The target is a bacterial IS5 family transposase.

Target sequence: MVLEYKRLAKDRRQFLALTGLTPKEFAELHRAFRNAYEKAHPRDKTADGHIRQRKAGGGRKGRLSTTEQKLLFSLVYQKAYPLQALLGEVFELSQSRANRWIHRLMPILKQALDDLGVLPTREPSKFARQERRHQEAVELIIDGTDRRRQRPKSQAKQALHYSGKHKTHSDKNVLVVNAKTKRVGYLSQTYAGKIHDKKIVDIEAIRYPRAAILYKDTGFQGYEPKVHQTQQPKKSHARGR

Starting binder sequence: DEEAIEKSQFLFKNIFLSFPTLKEKRELVELVERHAKESEKIMNESPEARLTYLATKAVFELLSKLLKEAEAQ

This is the structural model for those sequences.
Amino acid sequence: MVLEYKRLAKDRRQFLALTGLTPKEFAELHRAFRNAYEKAHPRDKTADGHIRQRKAGGGRKGRLSTTEQKLLFSLVYQKAYPLQALLGEVFELSQSRANRWIHRLMPILKQALDDLGVLPTREPSKFARQERRHQEAVELIIDGTDRRRQRPKSQAKQALHYSGKHKTHSDKNVLVVNAKTKRVGYLSQTYAGKIHDKKIVDIEAIRYPRAAILYKDTGFQGYEPKVHQTQQPKKSHARGR
Amino acid sequence: DEEAIEKSQFLFKNIFLSFPTLKEKRELVELVERHAKESEKIMNESPEARLTYLATKAVFELLSKLLKEAEAQ
């Protein structure tokens, strides 16, 4: 097989490049993904076994035979968004079969990320409640980015996996990251790449914890949400590579 | 559609780099070459088929260059 989980997991550099995760992070996500997959696609679809007239999963496809390989396929797709015909060549699938697997597996990945509690919210009104679970004096960083520069460490990668296909053609989002955990807690809707970050946050109307300290750069000048204070980012907060 | 071609090149470049042996690297290049030949036969049937051909050709050219460099080491 051109790309197989067991072989690729031995090469940390290429595993990270192709999936956006370390092998350890992949293993953690895989446990949740397997559970979500089994709930959505029971091996005996009818649970009773008597009325199963069609194959539920198409296990005869062989190429995505394990939940590790299914997760690998999903992450490679999310990471690069390659042409689906070429993605199919890598996994020995036709373009139409690759497309069907994408549609089947993306909801499973979303559920797995949600089960791990790492999925950012897109609902402005829920963000404050979500962040209160961490600590009273939450330090948050708001930033605008395109798809290619939106690669924070472990927690923020979940935002990219969540977006699906919205990341084409100069797309732009605003995100809010917890400065201590580096976890992306909020991910905006997708906007055209030329829209100003401040306009995005005015539309989004994000609700913050009142005790929060929000770090913002000059791209958000004039954005004064209800928080304890706003500040310029520190060097330790920088979104380096 | 330059972006789609670049993304496909990114995918295959990283797969190529993940192979430890020249034999495996050559097999990948041969696979992509076969796909390019098949894609060429149907490239005029739709804009999607043409884009697939162009992307596969660009991937083949990139990997062929990388293979030459790897063989020279």
């Amino acid at each position: 097989m051109v790309l197989e989980y067991k072989r690729l997991a031995k090469d940390r550099r290429q595993f990270l490049a192709l999936t956006g995760l370390t092998p350890k992070e992949f293993a953690e996500l895989h446990r949740a993904f397997r559970n979500a997959y089994e709930k959505a696609h029971p091996r005996d679809k009818t649970a009773d076994g008597h009325i199963r007239q069609r194959k539920a999963g198409g296990g005869r496809k062989g190429r995505l035979s394990t939940t590790e390989q299914k997760l690998l396929f999903s992450l490679v797709y999310q990471k690069a968004y390659p042409l689906q015909a070429l993605l199919g060549e890598v996994f020995e699938l036709s373009q139409s079969r690759a497309n069907r697997w994408i549609h089947r597996l993306m909801p499973i990945l979303k559920q797995a990320l949600d089960d791990l509690g790492v999925l950012p919210t897109r609902e402005p009104s829920k963000f404050a409640r979500q962040e209160r679970r961490h600590q009273e004096a939450v330090e948050l960083i708001i930033d605008g980015t395109d798809r290619r520069r939106q690669r924070p460490k472990s927690q923020a990668k979940q935002a990219l996996h969540y977006s699906g296909k919205h990341k084409t053609h100069s797309d732009k989002n605003v995100l809010v990251v917890n400065a201590k955990t580096k976890r992306v807690g909020y991910l905006s809707q997708t906007y055209a790449g030329k829209i100003h970050d401040k306009k995005i946050v005015d539309i989004e109307a994000i609700r913050y914890p009142r005790a929060a300290i929000l770090y913002k750069d000059t791209g958000f000048q004039g954005y004064e949400p209800k928080v304890h204070q706003t500040q310029q980012p520190k060097k330790s907060h920088a979104r380096g590579r | 559609d330059e972006e789609a071609i670049e993304k496909s090149q990114f995918l295959f470049k990283n797969i190529f780099l993940s192979f430890p042996t020249l034999k495996e690297k050559r097999e990948l290049v041969e696979l992509v070459e076969r796909h390019a030949k098949e894609s060429e036969k149907i490239m005029n049937e739709s804009p999607e088929a043409r884009l697939t051909y162009l992307a596969t050709k660009a991937v083949f050219e990139l990997l062929s260059k990388l293979l030459k460099e790897a063989e020279a080491q």

All structures and outcomes here come from computational prediction, and none has been measured in the laboratory.

## Step 1: L17Q

The swap L17Q, in the binder's first helix, is expected to reduce affinity. L17 grazes target D11 and Q14, whereas glutamine keeps only the light contact with Q14. Such marginal contacts do little to explain the loss. The starting binder remains the working design.

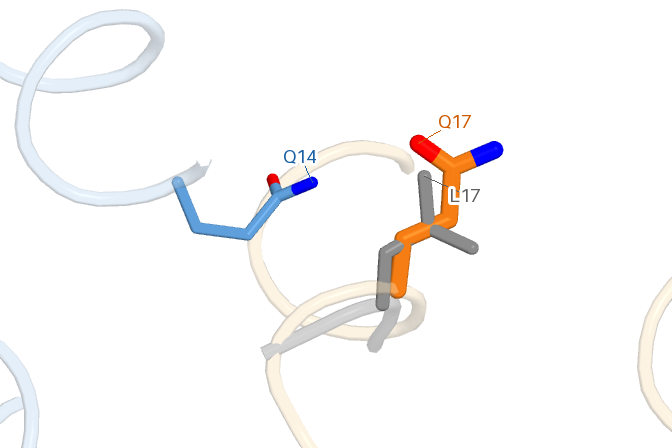
L17Q beside target Q14, with the old side chain in gray, the new one in orange and the target in blue. The close-ups each come from a single predicted structure, whose polar contacts are dashed; the discussion ignores those that don't recur across predictions.

## Step 2: F12Q/E24Q/V59L

With F12Q/E24Q/V59L, one swap in each binder helix, predicted affinity falls sharply. F12 originally rests against target L86 and V90, while E24 brushes target R7 and V59 brushes target L86. The variant cannot be placed reliably and is dropped. Losing the hydrophobic ring is a plausible cause, although the three effects cannot be separated.

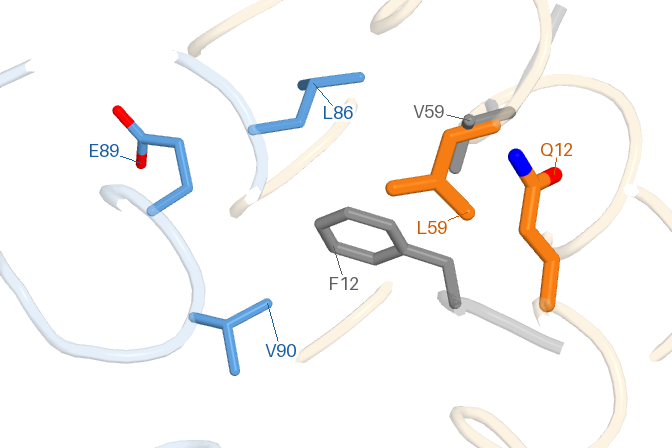
F12Q and V59L on the earlier pose, near target L86, E89 and V90.

## Step 3: N14D

N14D is expected to reduce affinity greatly. In helix 1, the neutral N14 lies against target L18; with aspartate, no dependable binding arrangement emerges. The two side chains are similar in size, which suggests that the cost lies in putting a charge beside a nonpolar surface. The binder keeps N14.

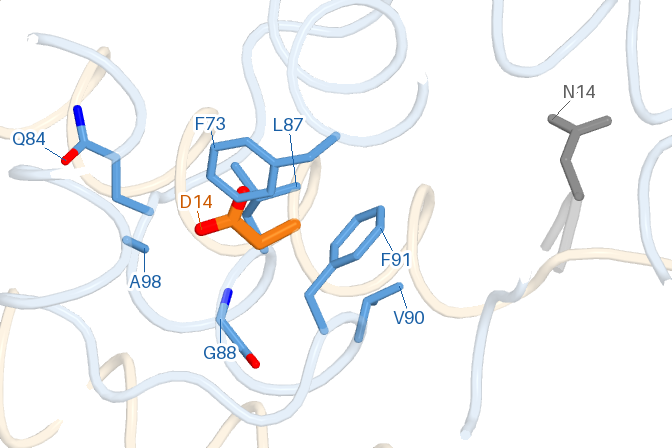
N14D on the earlier pose, with target residues including L87, V90 and F91.

## Step 4: E24L

A large loss of predicted affinity follows E24L in helix 2. E24 only skims target R7, yet leucine leaves the binder's placement uncertain. Attraction between glutamate and arginine may matter even without close packing, and leucine cannot supply it. The swap is discarded.

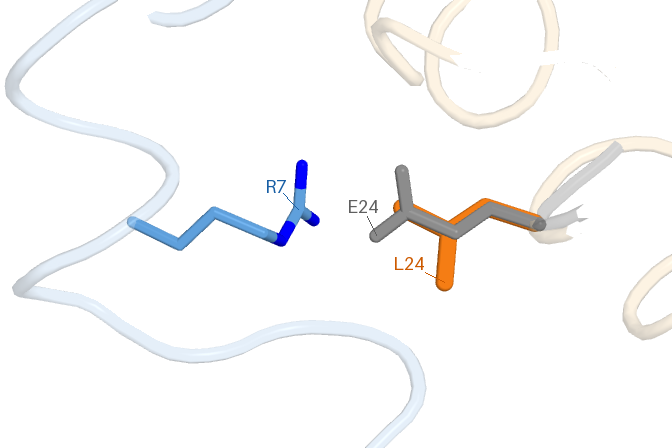
E24L on the earlier pose, beside target R7.

## Step 5: K7V/F12R/T56F

Together, K7V/F12R/T56F are expected to reduce affinity severely. In the working design, K7 meets target A80 and Y81, F12 covers target L86 and V90, and T56 reaches the same L86 from helix 3. The variant has no well-defined pose and is set aside. Arginine on a hydrophobic patch is one suspect, but either other swap could contribute.

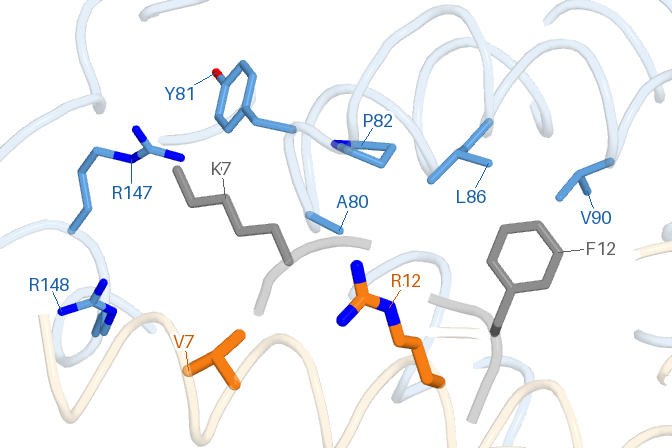
K7V and F12R on the earlier pose, with target A80, Y81, L86 and V90.

## Step 6: F19E

Predicted affinity drops steeply with F19E, in the loop after helix 1. F19 leans on target R7, and the glutamate variant finds no convincing fit. An acid might seem a natural partner for arginine, but it apparently cannot replace the ring's broad nonpolar surface. F19 stays.

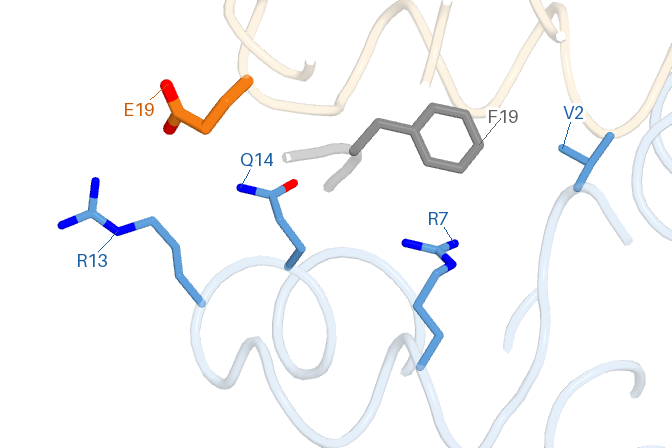
F19E on the earlier pose, near target V2, R7, R13 and Q14.

## Step 7: F19Q

F19Q is also expected to reduce affinity greatly. The ring that meets target R7 is gone, and the pose is again unresolved. Because glutamine is neutral, charge alone cannot explain both losses; reduced hydrophobicity is the likelier common cause. The working design is unchanged.

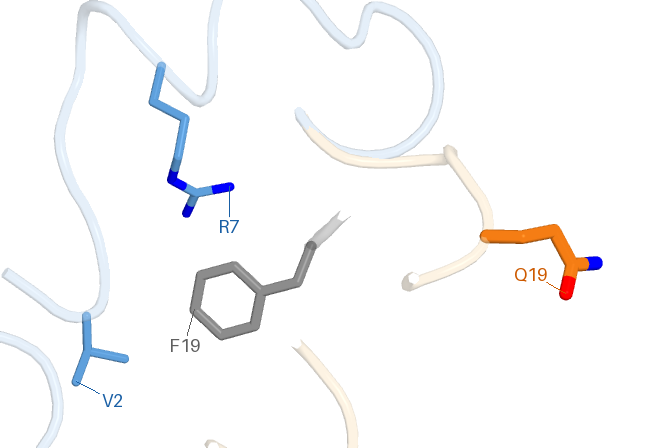
F19Q on the earlier pose, near target V2 and R7.

## Step 8: F19M

F19M leaves predicted affinity about the same. Methionine gives up the packing against target R7 and lightly touches target V2, while binder E24 gains a salt bridge to R7. The position thus seems to accept a nonpolar side chain without a ring, perhaps helped by the new ion pair. With no clear gain, F19 is retained.

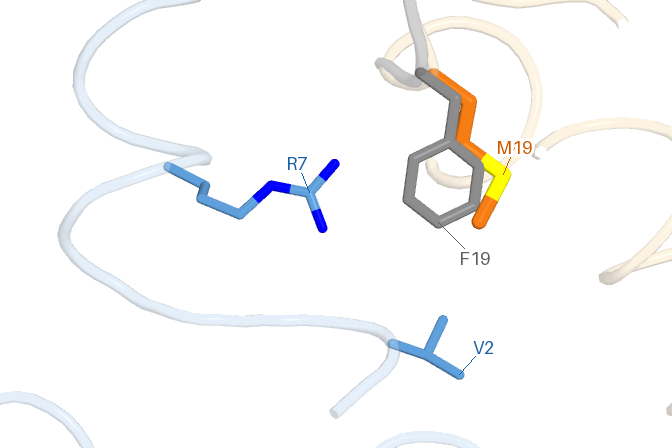
F19M with target V2 and R7.

## Step 9: L11K/N14F/L51K

The combination L11K/N14F/L51K is expected to reduce affinity by a wide margin. Binder L11, N14 and L51 originally contact target P82, L18 and L83, respectively; the new contacts cannot be assigned with confidence. Two charges facing nonpolar residues could be responsible, as could the bulky ring. None of these swaps is kept.

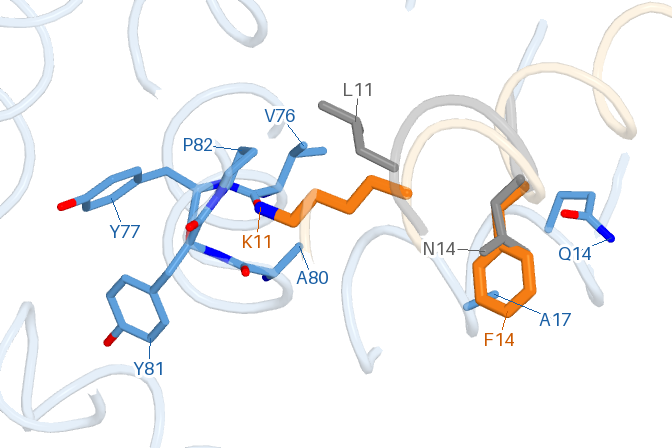
N14F and L11K on the earlier pose, with target residues including Q14, A17 and P82.

## Step 10: E24A

E24A lowers predicted affinity. Alanine loses the light touch on target R7 and finds no steady partner, although binder L31 gains packing against target E89. Both alanine and leucine fare worse than glutamate, supporting a role for its charge, so E24 remains.

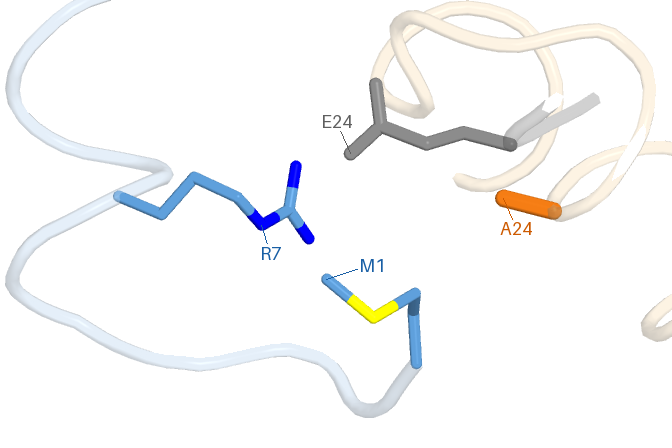
E24A with target M1 and R7.

## Step 11: F12R

On its own, F12R is expected to reduce affinity sharply. A charged group replaces the ring lying on target L86 and V90, and the binder no longer docks reliably. This swap could therefore suffice to explain step 5, probably because the patch needs a hydrophobic partner. F12 is preserved.

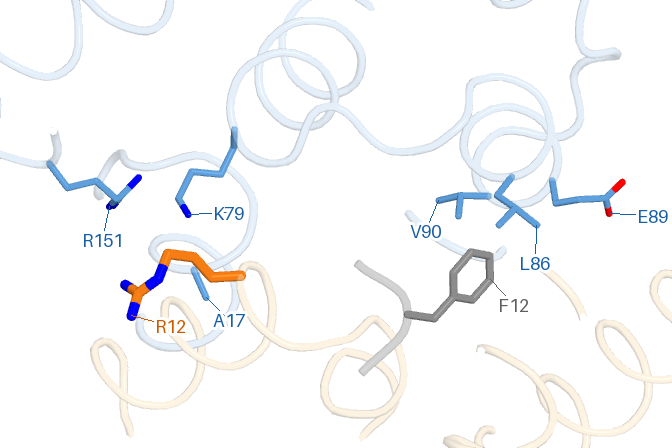
F12R on the earlier pose, with target residues including L86, E89 and V90.

## Step 12: I15E

I15E brings a large fall in predicted affinity. From helix 1, I15 nestles among target V2, L3, L18 and V90, whereas the variant has no trustworthy pose. Burying a carboxylate there would probably strip away its water without offering a compensating partner. The swap is rejected.

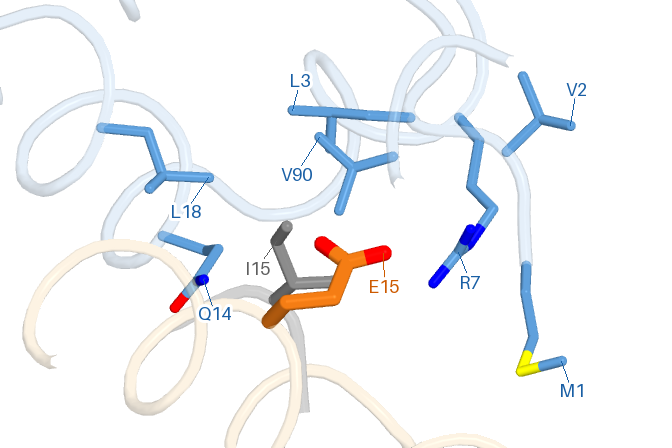
I15E among target residues including V2, L3, L18 and V90.

## Step 13: E3T/S18H/L31Y

Affinity is expected to be much reduced by E3T/S18H/L31Y. Beforehand, E3 has no stable target contact, S18 sits against target Q14, and L31 grazes target V2 and E89. Afterward the binding geometry is uncertain. The two larger side chains might crowd the interface, but no single cause is isolated, and the working design stands.

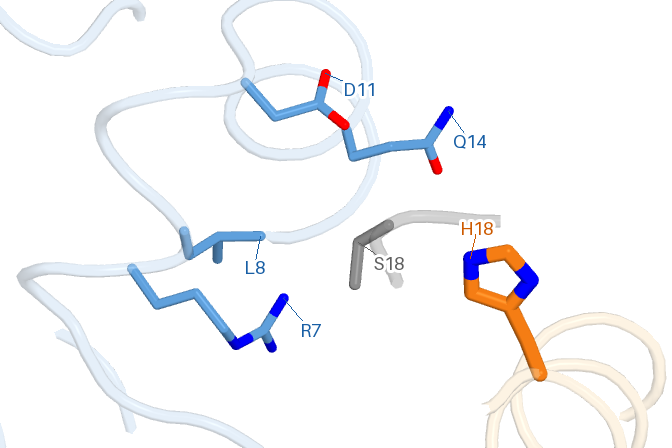
S18H on the earlier pose, near target R7, L8, D11 and Q14.

## Step 14: F19M/T52I/T56E

F19M/T52I/T56E is expected to enhance affinity greatly. In helix 3, T52 only brushes target L83 and A85, whereas I52 packs against A85, a suitable nonpolar partner. E56 keeps threonine's contact with target L86 and adds target E89, despite their like charges. Binder A55 also gains packing on L86.

As in step 8, M19 trades target R7 for a light touch on V2, and binder E24 forms a salt bridge with R7. Since F19M alone changes little, the gain probably involves one or both helix 3 swaps. All three enter the working design.

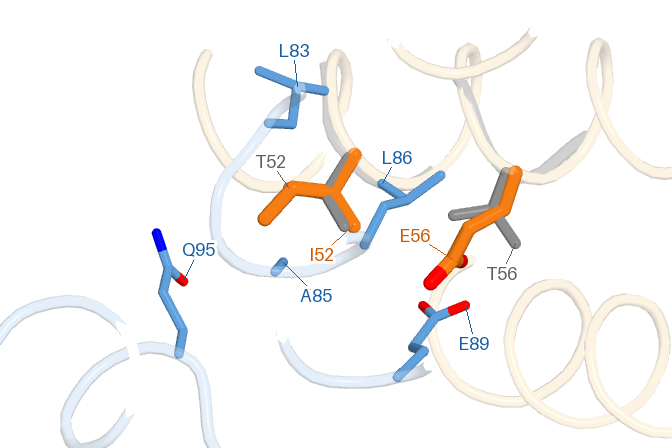
T52I and T56E with target L83, A85, L86, E89 and Q95.

## Step 15: S8A

Predicted affinity rises with S8A in helix 1. Serine's hydrogen bond to the backbone of target L83 gives way to alanine packing against that residue, and the pose shifts. Binder A4 moves from target L83 to Y81, binder L11 gains target L18 and V76, and binder K7 loses target A80 and Y81. Better nonpolar packing may outweigh the lost hydrogen bond. The swap is carried forward.

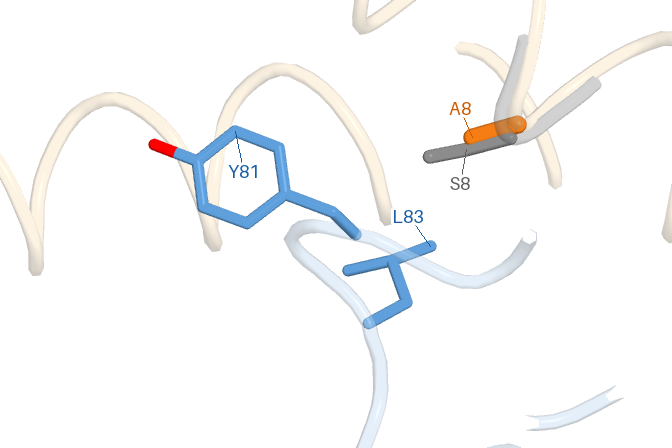
S8A near target Y81 and L83, with the old binder laid onto the new pose.

## Step 16: I15V

I15V is expected to leave affinity essentially unchanged. In the shifted pose, I15 rests on target L18; the smaller valine only grazes target L3, L18 and V90. Taken with I15E, this suggests that nonpolar character matters more here than exact size. I15 is kept.

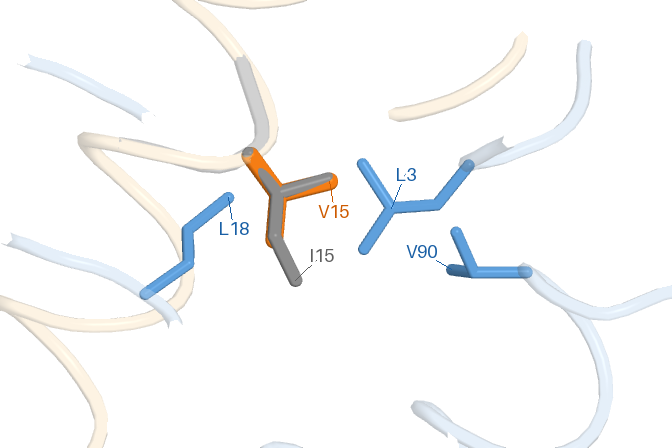
I15V near target L3, L18 and V90, with the old binder laid onto the new pose.

## What the predictions favor

The best design carries S8A/F19M/T52I/T56E. Its interface is confidently modelled, and its predicted affinity is far above that of the starting binder.

Final binder sequence: DEEAIEKAQFLFKNIFLSMPTLKEKRELVELVERHAKESEKIMNESPEARLIYLAEKAVFELLSKLLKEAEAQ

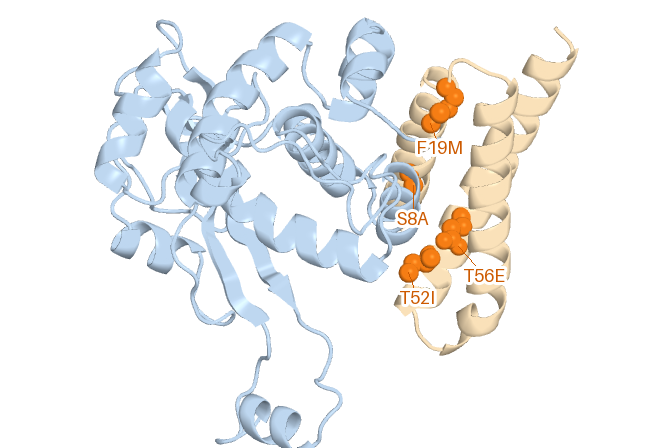
The final complex, with the target in pale blue, the binder in pale orange and the changed side chains as orange spheres.

The predictions favor a hydrophobic face on binder helix 1: a small A8 against target L83, L11 against target L18, V76, K79 and A80, F12 against target L83, L86 and L87, and isoleucine or valine at position 15 near target L18. Alongside them, the neutral binder N14 hydrogen bonds to target Q14.

Near the target's N terminus, they favor a nonpolar binder residue 19, which as methionine meets target M1, and an acidic E24 paired with target R7. Binder L31 and H35 cover target L86 and E89, while binder L51, A55 and E56 line the target's Y81 to L83 loop. I52 and E56 are supported only as a pair introduced with M19.

The swaps to avoid are those that put charge on the binder's contact face, as F12R, N14D and I15E do, make position 19 polar, or remove the acid at position 24.